# A Minibinder for a DUF1877 Domain-Containing Protein

Target, a DUF1877 domain-containing protein: MGIRYYAYAFKADQAEQATADPASALSDDPFADAWGLEPGVDAGPATGVQRLSESDMLYLDKAWRHLQRVTAPVSGEPKRPAHRMFEGEPGWYGRPVERTLAPETMPEIAADLALLIDEDVADHVRSKPCFGDPDGEVDYVLDYLARAREFVAGLVETGRGMVYLIG

Starting binder: MSEFAREMVEGFFRRVDRGESPRALIEYLKDQVERMKPSAKEEYLVFKDLYERVKFDPELEEVVDEVIKAAFKAAREMR

Predicted structure:
């Protein structure tokens, strides 16, 4: 099964529960939920897709790996804050990454996401082999980066944290 | 699953069996989605079935990944 990135917001008064049990903030079917973010999708019992707000959930498809690599620490340098939301290596045996980021960490992550220069991200994406068209891959990554920036900025505005799943 | 969705999945695997290239397989699936305009339910069910059937073939999994990228982009843009 394809490994994908999902993140769910939690309110500040739920932070202790989300930290103690990250799975408590996650859905039973994140892939179905990802479709519920998109305005062109019919949600409801007939489809098995629930409607979700972009303020409550982030979906990055497979773009997460590019963003993880772009934000990865350089040898001998401290980890940049944006890397914190992309950390982890899902296992060969289907073991997902599930991690909680507390509300108080969101402002520095948001600031660091804003410091990423789109052309530097594009150059990084172009420097890697890709299955299809390199310019298309750049657009794909930048579109999801924009969604990540909006989501985390929204968390900052509402004092919320997030749990993310790579799996 | 509709007859169109089922035929799309079966057509995909017939092309795999014939040894069509990954690029040709991607174009087939993208073309079927664009021409047939399946509902979001149909797309979801098709991709779930494709993933289940290719889950141990990394090259075919990557083909399906490329089509899913396009499907989410299209769903996002259908306001």

All structures here were computed, and the binding outcomes drawn from them are predictions, not measurements.

## F47L and I68K

On this prediction, F47L with I68K would make binding much weaker than in the starting design. Binder Phe47, in helix 3, had rested against target Trp35, while Ile68, in helix 4, had only grazed target Arg4, Phe31 and Asp61. The variant gave no reliable model of the complex. A lost aromatic ring and a charge placed near Phe31 were both plausible causes, and the pairing did not separate them.

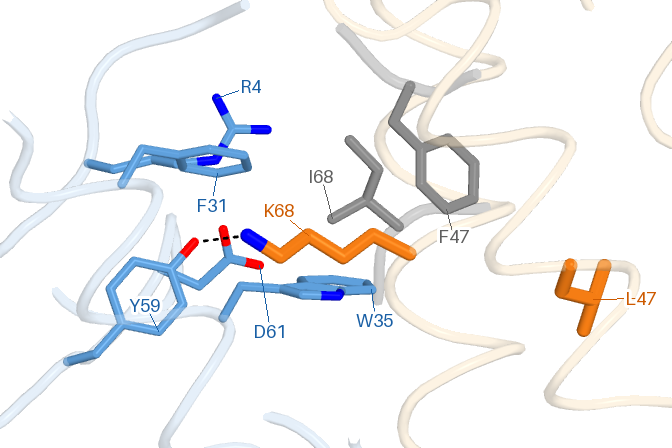
I68K and F47L near target Arg4, Phe31, Trp35 and Asp61, with old side chains gray, new ones orange and target residues blue. The close-ups each come from a single predicted structure, whose polar contacts are dashed; the text counts only contacts that most of the models share.

## A71W

The A71W variant was a weaker predicted binder than the starting design. Binder Ala71, in helix 4, had lain against target Trp35. Tryptophan kept that contact and reached target Ala46 and Thr47, and new contacts appeared elsewhere, including a salt bridge from binder Glu61 to target Lys62. More contact did not mean a better fit, perhaps because the bulky ring crowded Trp35.

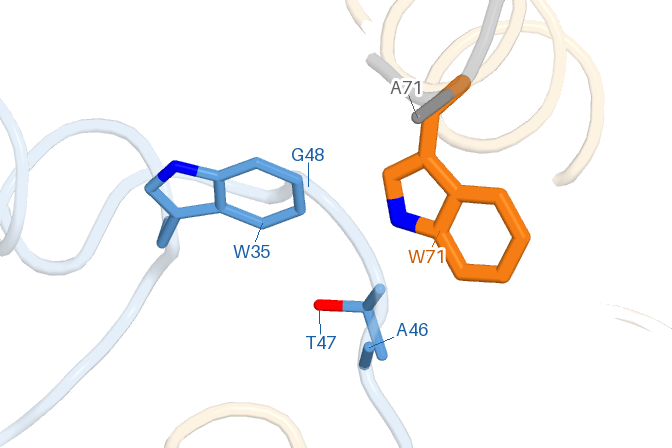
A71W beside target Trp35, Ala46 and Thr47.

## E66H

Predicted binding under E66H was severely impaired. Binder Glu66, in helix 4, had leaned on target Phe131, close to the like charge of target Glu137. Removing that repulsion might have been expected to help, yet no dependable bound arrangement emerged with histidine. The original contacts did not explain the loss.

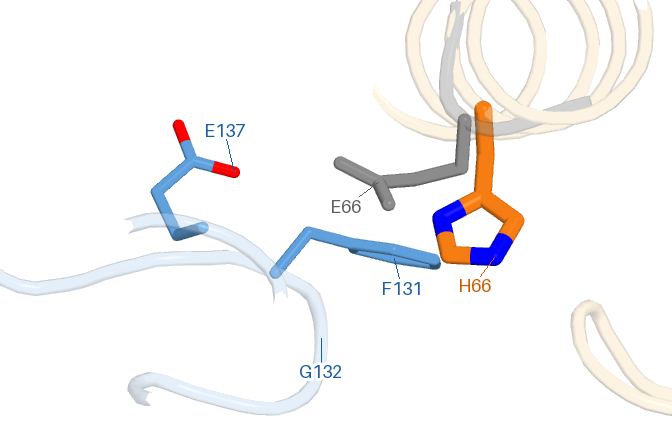
E66H with target Phe131, Gly132 and Glu137.

## V63A and D65N

Together, V63A and D65N, both in helix 4, were predicted to weaken binding. Binder Val63 had touched target Phe131; alanine lost that contact, as did binder Pro22. Binder Asp65 had formed salt bridges with target Arg4 and Lys62. Neutral asparagine still lay against Lys62 but offered only hydrogen bonds, to Arg4 and the backbone of target Met1. Either the lost packing or the lost charge pairing could have been responsible.

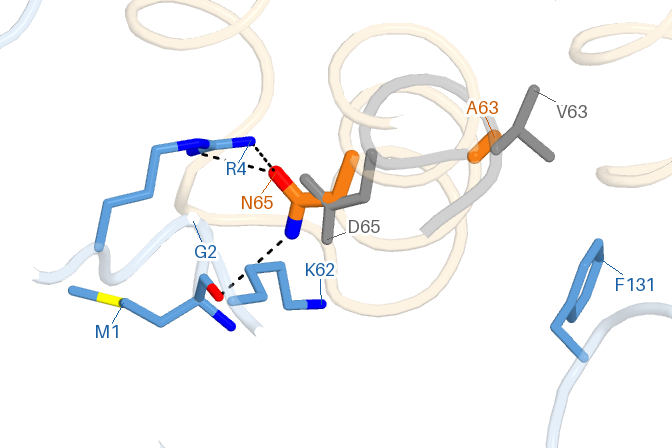
D65N and V63A with target Met1, Arg4, Lys62 and Phe131.

## P22M

The P22M variant was about equal to the starting design in predicted binding. Binder Pro22, in helix 2, had sat against target Phe131, and methionine did the same. Either nonpolar side chain apparently served, and the change was not retained.

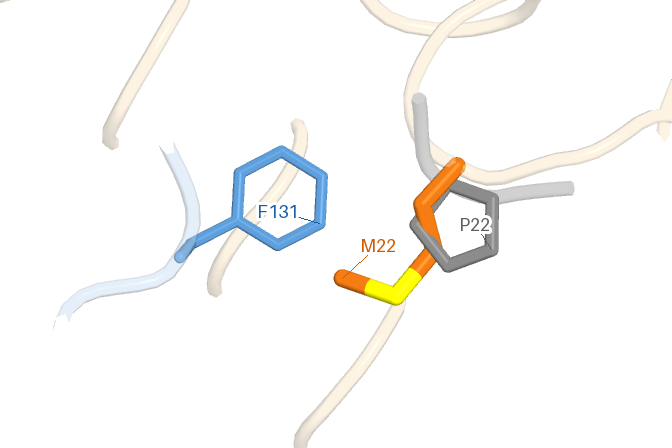
P22M next to target Phe131.

## F72M

Modelled binding under F72M was improved, and this variant became the best design so far. Binder Phe72, in helix 4, had nestled against target Ala34, Trp35 and Tyr59. Methionine met the same residues, but the binder shifted on the target. A flexible nonpolar chain may have let the helix settle more comfortably than the rigid ring had.

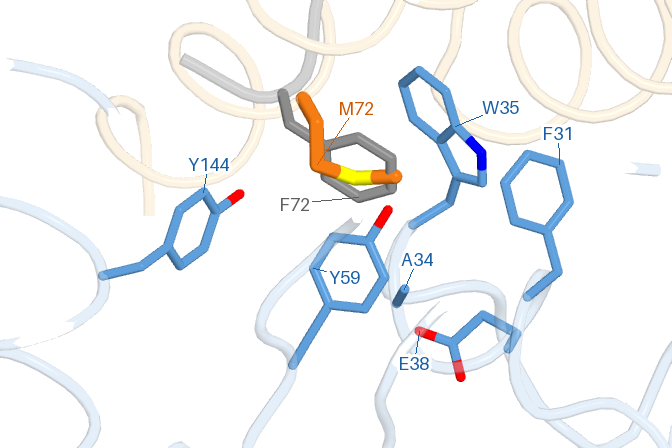
F72M among target Ala34, Trp35 and Tyr59.

## D65R

On this prediction, D65R would make binding far weaker than in the best design so far. Binder Asp65 had paired with the positive charges of target Arg4 and Lys62; with arginine, no credible complex was obtained. The likely reason was that a longer, positive side chain turned attraction into repulsion.

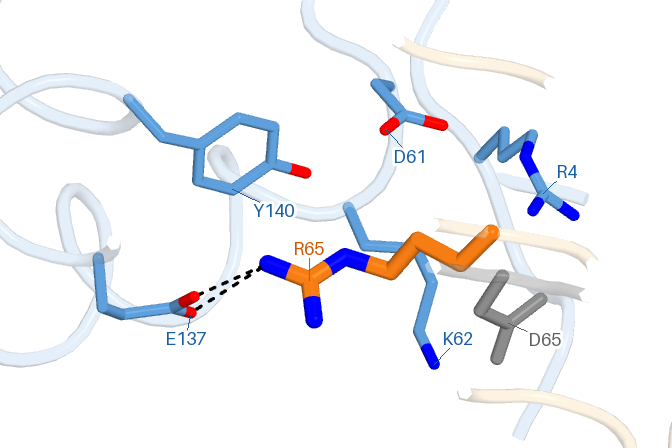
D65R facing target Arg4 and Lys62.

## D65E and R76F

The variant combining D65E and R76F was computed to be a much weaker binder, and its placement on the target was uncertain. Glutamate kept the charge of binder Asp65 but added length opposite target Arg4 and Lys62. Binder Arg76, in helix 4, had hydrogen-bonded to the backbone of target Ala34 and formed a salt bridge with target Glu54, despite lying near target Arg147. Phenylalanine could supply neither bond. The blame could not be assigned to one change.

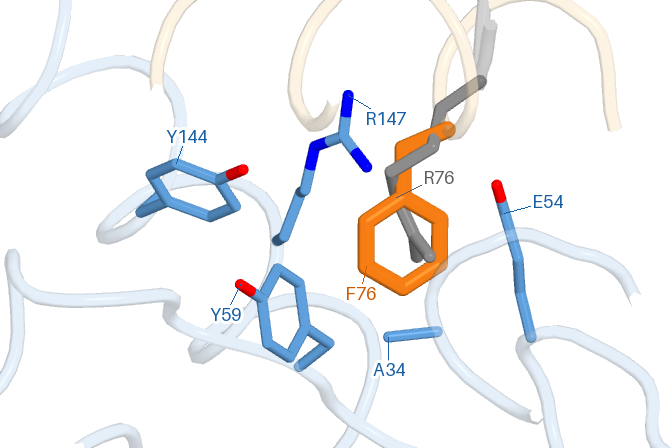
R76F with target Ala34, Glu54 and Arg147.

## F47L

With F47L alone added to the best design so far, predicted binding was greatly impaired. Leucine still touched target Trp35, as binder Phe47 had, but its neighbors rearranged. Binder Tyr44 lost its packing against target Asp29, and binder Tyr51 left target Arg4 for Gly2. The phenyl ring therefore seemed to help position helix 3. Its loss might also have sufficed to explain the earlier result with I68K.

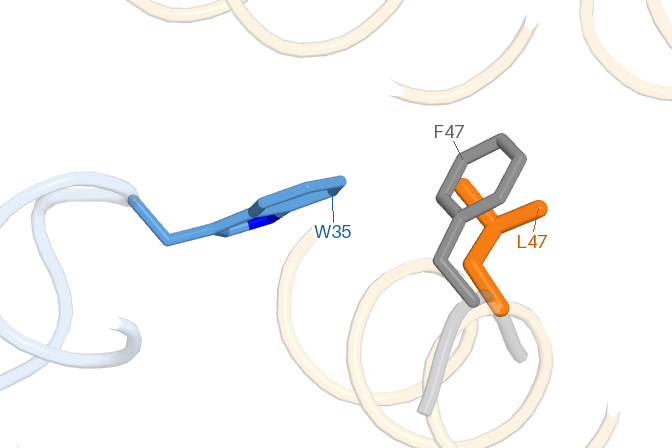
F47L against target Trp35.

## E43Q

According to the prediction, E43Q would make binding much stronger, and it joined F72M in the best design so far. Binder position 43, in helix 3, lay against target Trp35 before and after. Binder Phe47 and Lys48 gained contact with target Phe31, and binder Arg79 hydrogen-bonded to the backbone of target Ala34, while binder Ala71 parted from Trp35. Glutamine has nearly the shape of glutamate without its charge, which probably suited an aromatic ring in an acidic stretch of the target.

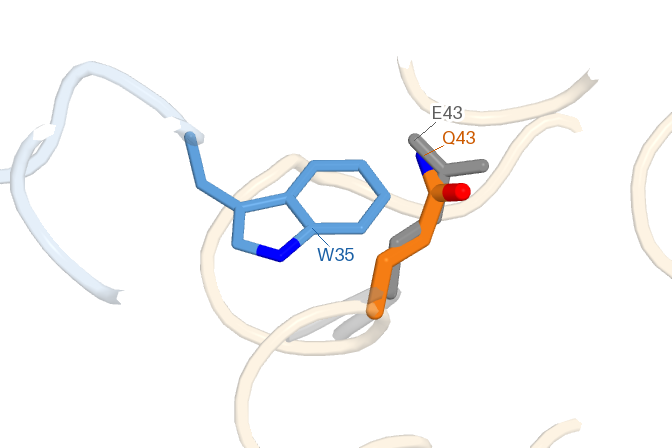
E43Q beside target Trp35.

## I26V and M72L

The variant carrying I26V and M72L was essentially no different from the best design so far in predicted binding. Valine, like binder Ile26 in helix 2, touched target Phe131, and leucine kept the contacts of binder Met72 with target Ala34, Trp35 and Tyr59. Binder Val63 and Arg79 lost their contacts with target Phe131 and Ala34, respectively. These exchanges between nonpolar chains appeared tolerable as a pair but were not kept.

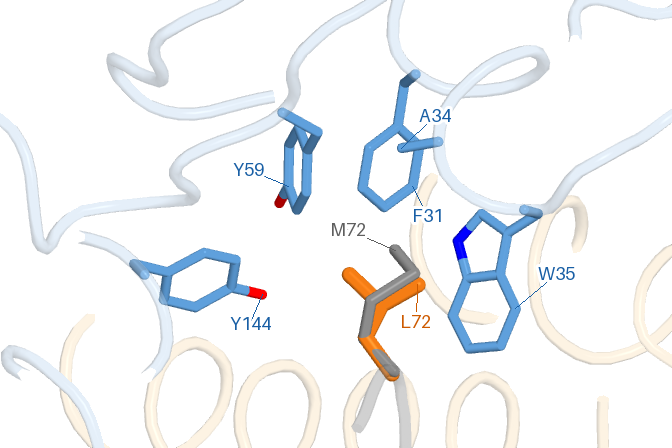
M72L among target Ala34, Trp35 and Tyr59.

## K41D and Y44H

Computed binding under K41D and Y44H, both in helix 3, was sharply impaired. Binder Lys41 had formed a salt bridge with target Asp42, whereas aspartate, now of like charge, made no lasting contact. Histidine preserved the hydrogen bond from binder Tyr44 to target Asp29 and still met target Phe31, Ala32 and Trp35, but no longer packed against Asp29 or Leu37. Binder Lys48, Val63 and Ala75 also lost contacts. The charge reversal, the smaller ring or both may have loosened the fit.

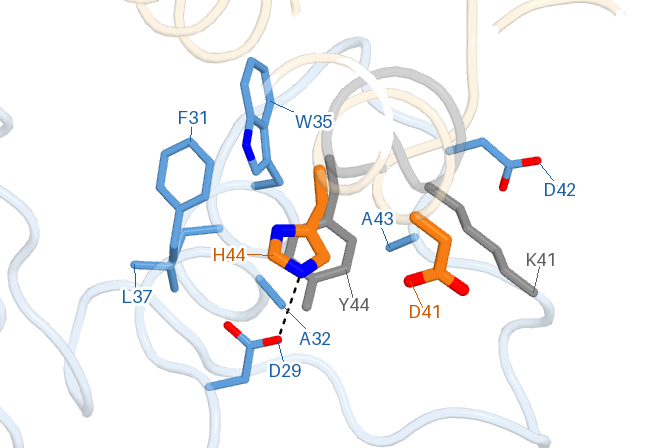
Y44H and K41D with target Asp29, Phe31, Trp35, Leu37 and Asp42.

## R23H

On this prediction, R23H would leave binding about the same, and it was not adopted. Binder Arg23, in helix 2, had made no consistent contact, and histidine merely brushed target Phe131, suggesting a peripheral position. A salt bridge gained between binder Arg76 and target Glu54 brought no evident benefit.

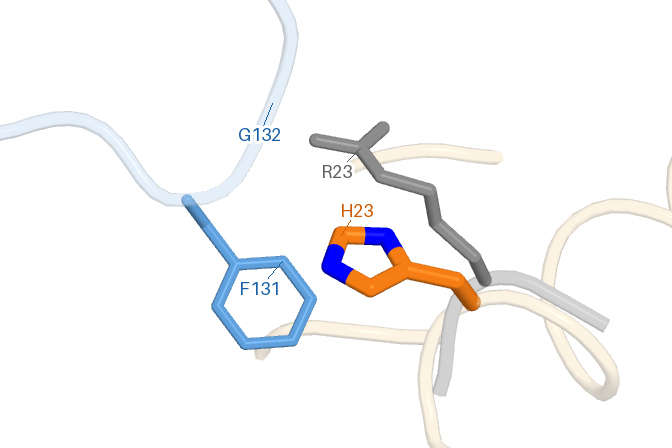
R23H near target Phe131 and Gly132.

## Y51F and E66D

The Y51F and E66D variant was a far weaker predicted binder than the best design so far. Binder Tyr51, in helix 3, had lain against target Met1, Gly2 and Arg4 and hydrogen-bonded to Arg4. Phenylalanine, lacking the hydroxyl, retained only Gly2. Aspartate, shorter than binder Glu66, scarcely reached target Phe131, and binder Lys48 and Val63 lost their contacts. Each change removed an interaction, so either could have contributed.

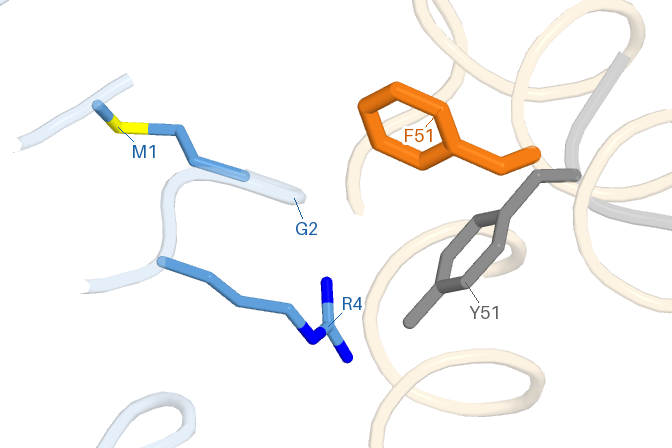
Y51F with target Met1, Gly2 and Arg4.

## F47Y and E66L

Binding under F47Y and E66L was predicted to be heavily impaired. Tyrosine kept the contacts of binder Phe47 with target Phe31 and Trp35. Leucine at binder position 66 stayed against target Phe131 and removed the like charge near target Glu137, but binder Pro22 and Val63 came away from Phe131. A hydroxyl may have been unwelcome between the aromatic rings, or leucine may have disturbed the packing at Phe131; this variant could not distinguish the two.

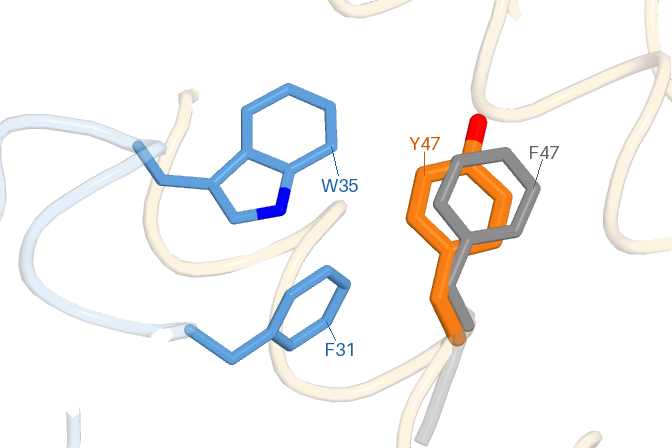
F47Y against target Phe31 and Trp35.

## F56Y

In the model, F56Y made no appreciable difference to binding and was set aside. Binder position 56 lay in a loop, where neither side chain held a contact with the target, so the added hydroxyl presumably had no partner there.

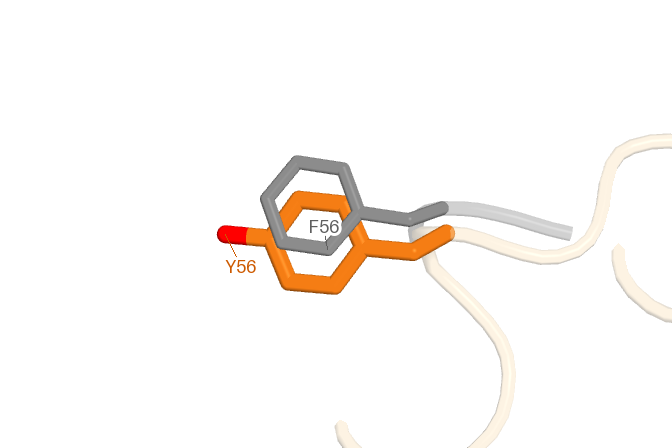
F56Y, with no target residue close enough to be drawn.

## Q32R

The Q32R variant was predicted to bind about as well as the best design so far, and was not carried forward. Neither glutamine nor arginine at binder position 32, in helix 2, engaged the target, and the added charge was probably too remote to matter.

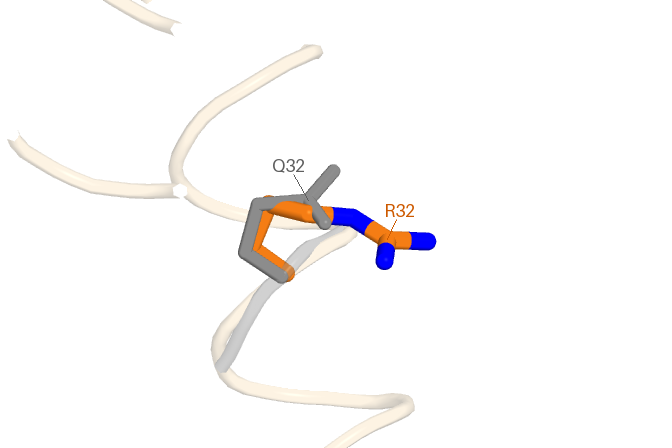
Q32R, with no target residue near enough to be shown.

## A5F and I68L

Predicted binding under A5F and I68L was improved, and both were kept. Binder position 5, in helix 1, made no stable target contact with either side chain. Binder Ile68 had rested on target Arg4, whereas leucine lay against target Phe31 and Trp35, more natural partners for a hydrocarbon. Binder Glu66 and Arg79 lost contacts with target Phe131 and Ala34, respectively. The leucine offered the more direct explanation, but an indirect effect of A5F could not be excluded.

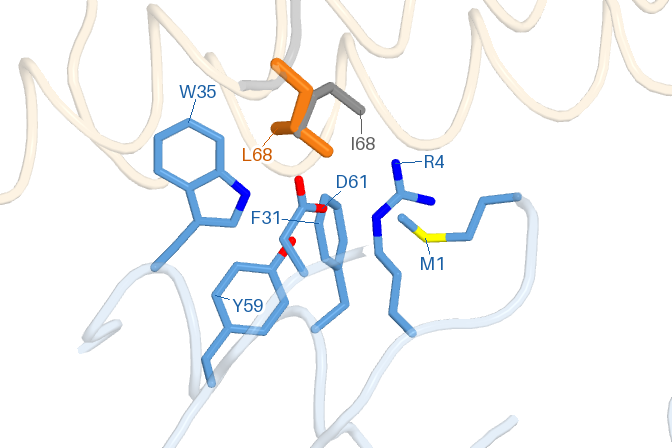
I68L with target Arg4, Phe31 and Trp35.

## The Final Design

The best design overall carried A5F, E43Q, I68L and F72M. Its interface was modelled with confidence, and its predicted binding was far stronger than that of the starting design.

Final binder: MSEFFREMVEGFFRRVDRGESPRALIEYLKDQVERMKPSAKEQYLVFKDLYERVKFDPELEEVVDEVLKAAMKAAREMR

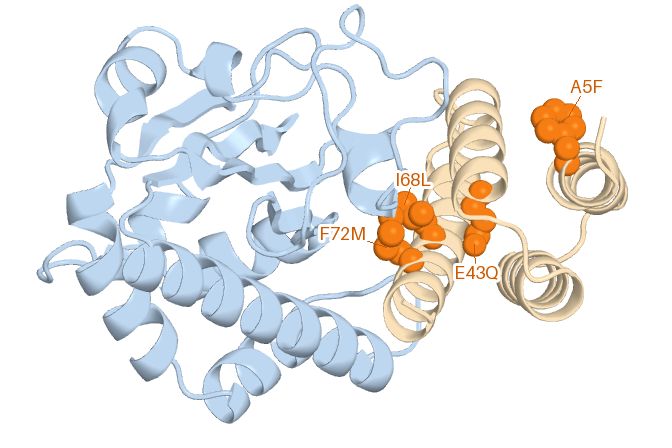
The whole final complex, with the target pale blue, the binder pale orange and side chains differing from the start as orange spheres.

## What the Target Wants from a Binder

The predictions favored close, uncharged packing around target Phe31 and Trp35, supplied by binder helices 3 and 4. The preferred binder residues were phenylalanine at 47, neutral glutamine at 43 and a flexible nonpolar chain at 72, either methionine or, alongside I26V, leucine. Leucine at 68 was supported only together with A5F. Leucine at 47 and bulky tryptophan at 71 were disfavored.

Polar contacts flanked this patch. The models favored aspartate at binder position 65, opposite target Arg4 and Lys62, and strongly disfavored arginine there. Binder Tyr44 and Tyr51 combined packing with hydrogen bonds to target Asp29 and Arg4, respectively, and appeared worth keeping, as did binder Lys41 and Arg76, although all were changed only in pairs. Binder Lys69 bridged to target Glu137 but was never varied.

At target Phe131, the predictions favored nonpolar cover from binder positions 22, 26 and 63, with some latitude at the first two. They also favored leaving binder Glu66 in place despite its like-charged neighbor: every variant that replaced it fared much worse, though only histidine was tested alone. The changes at peripheral binder positions 23, 32 and 56 offered no predicted gain.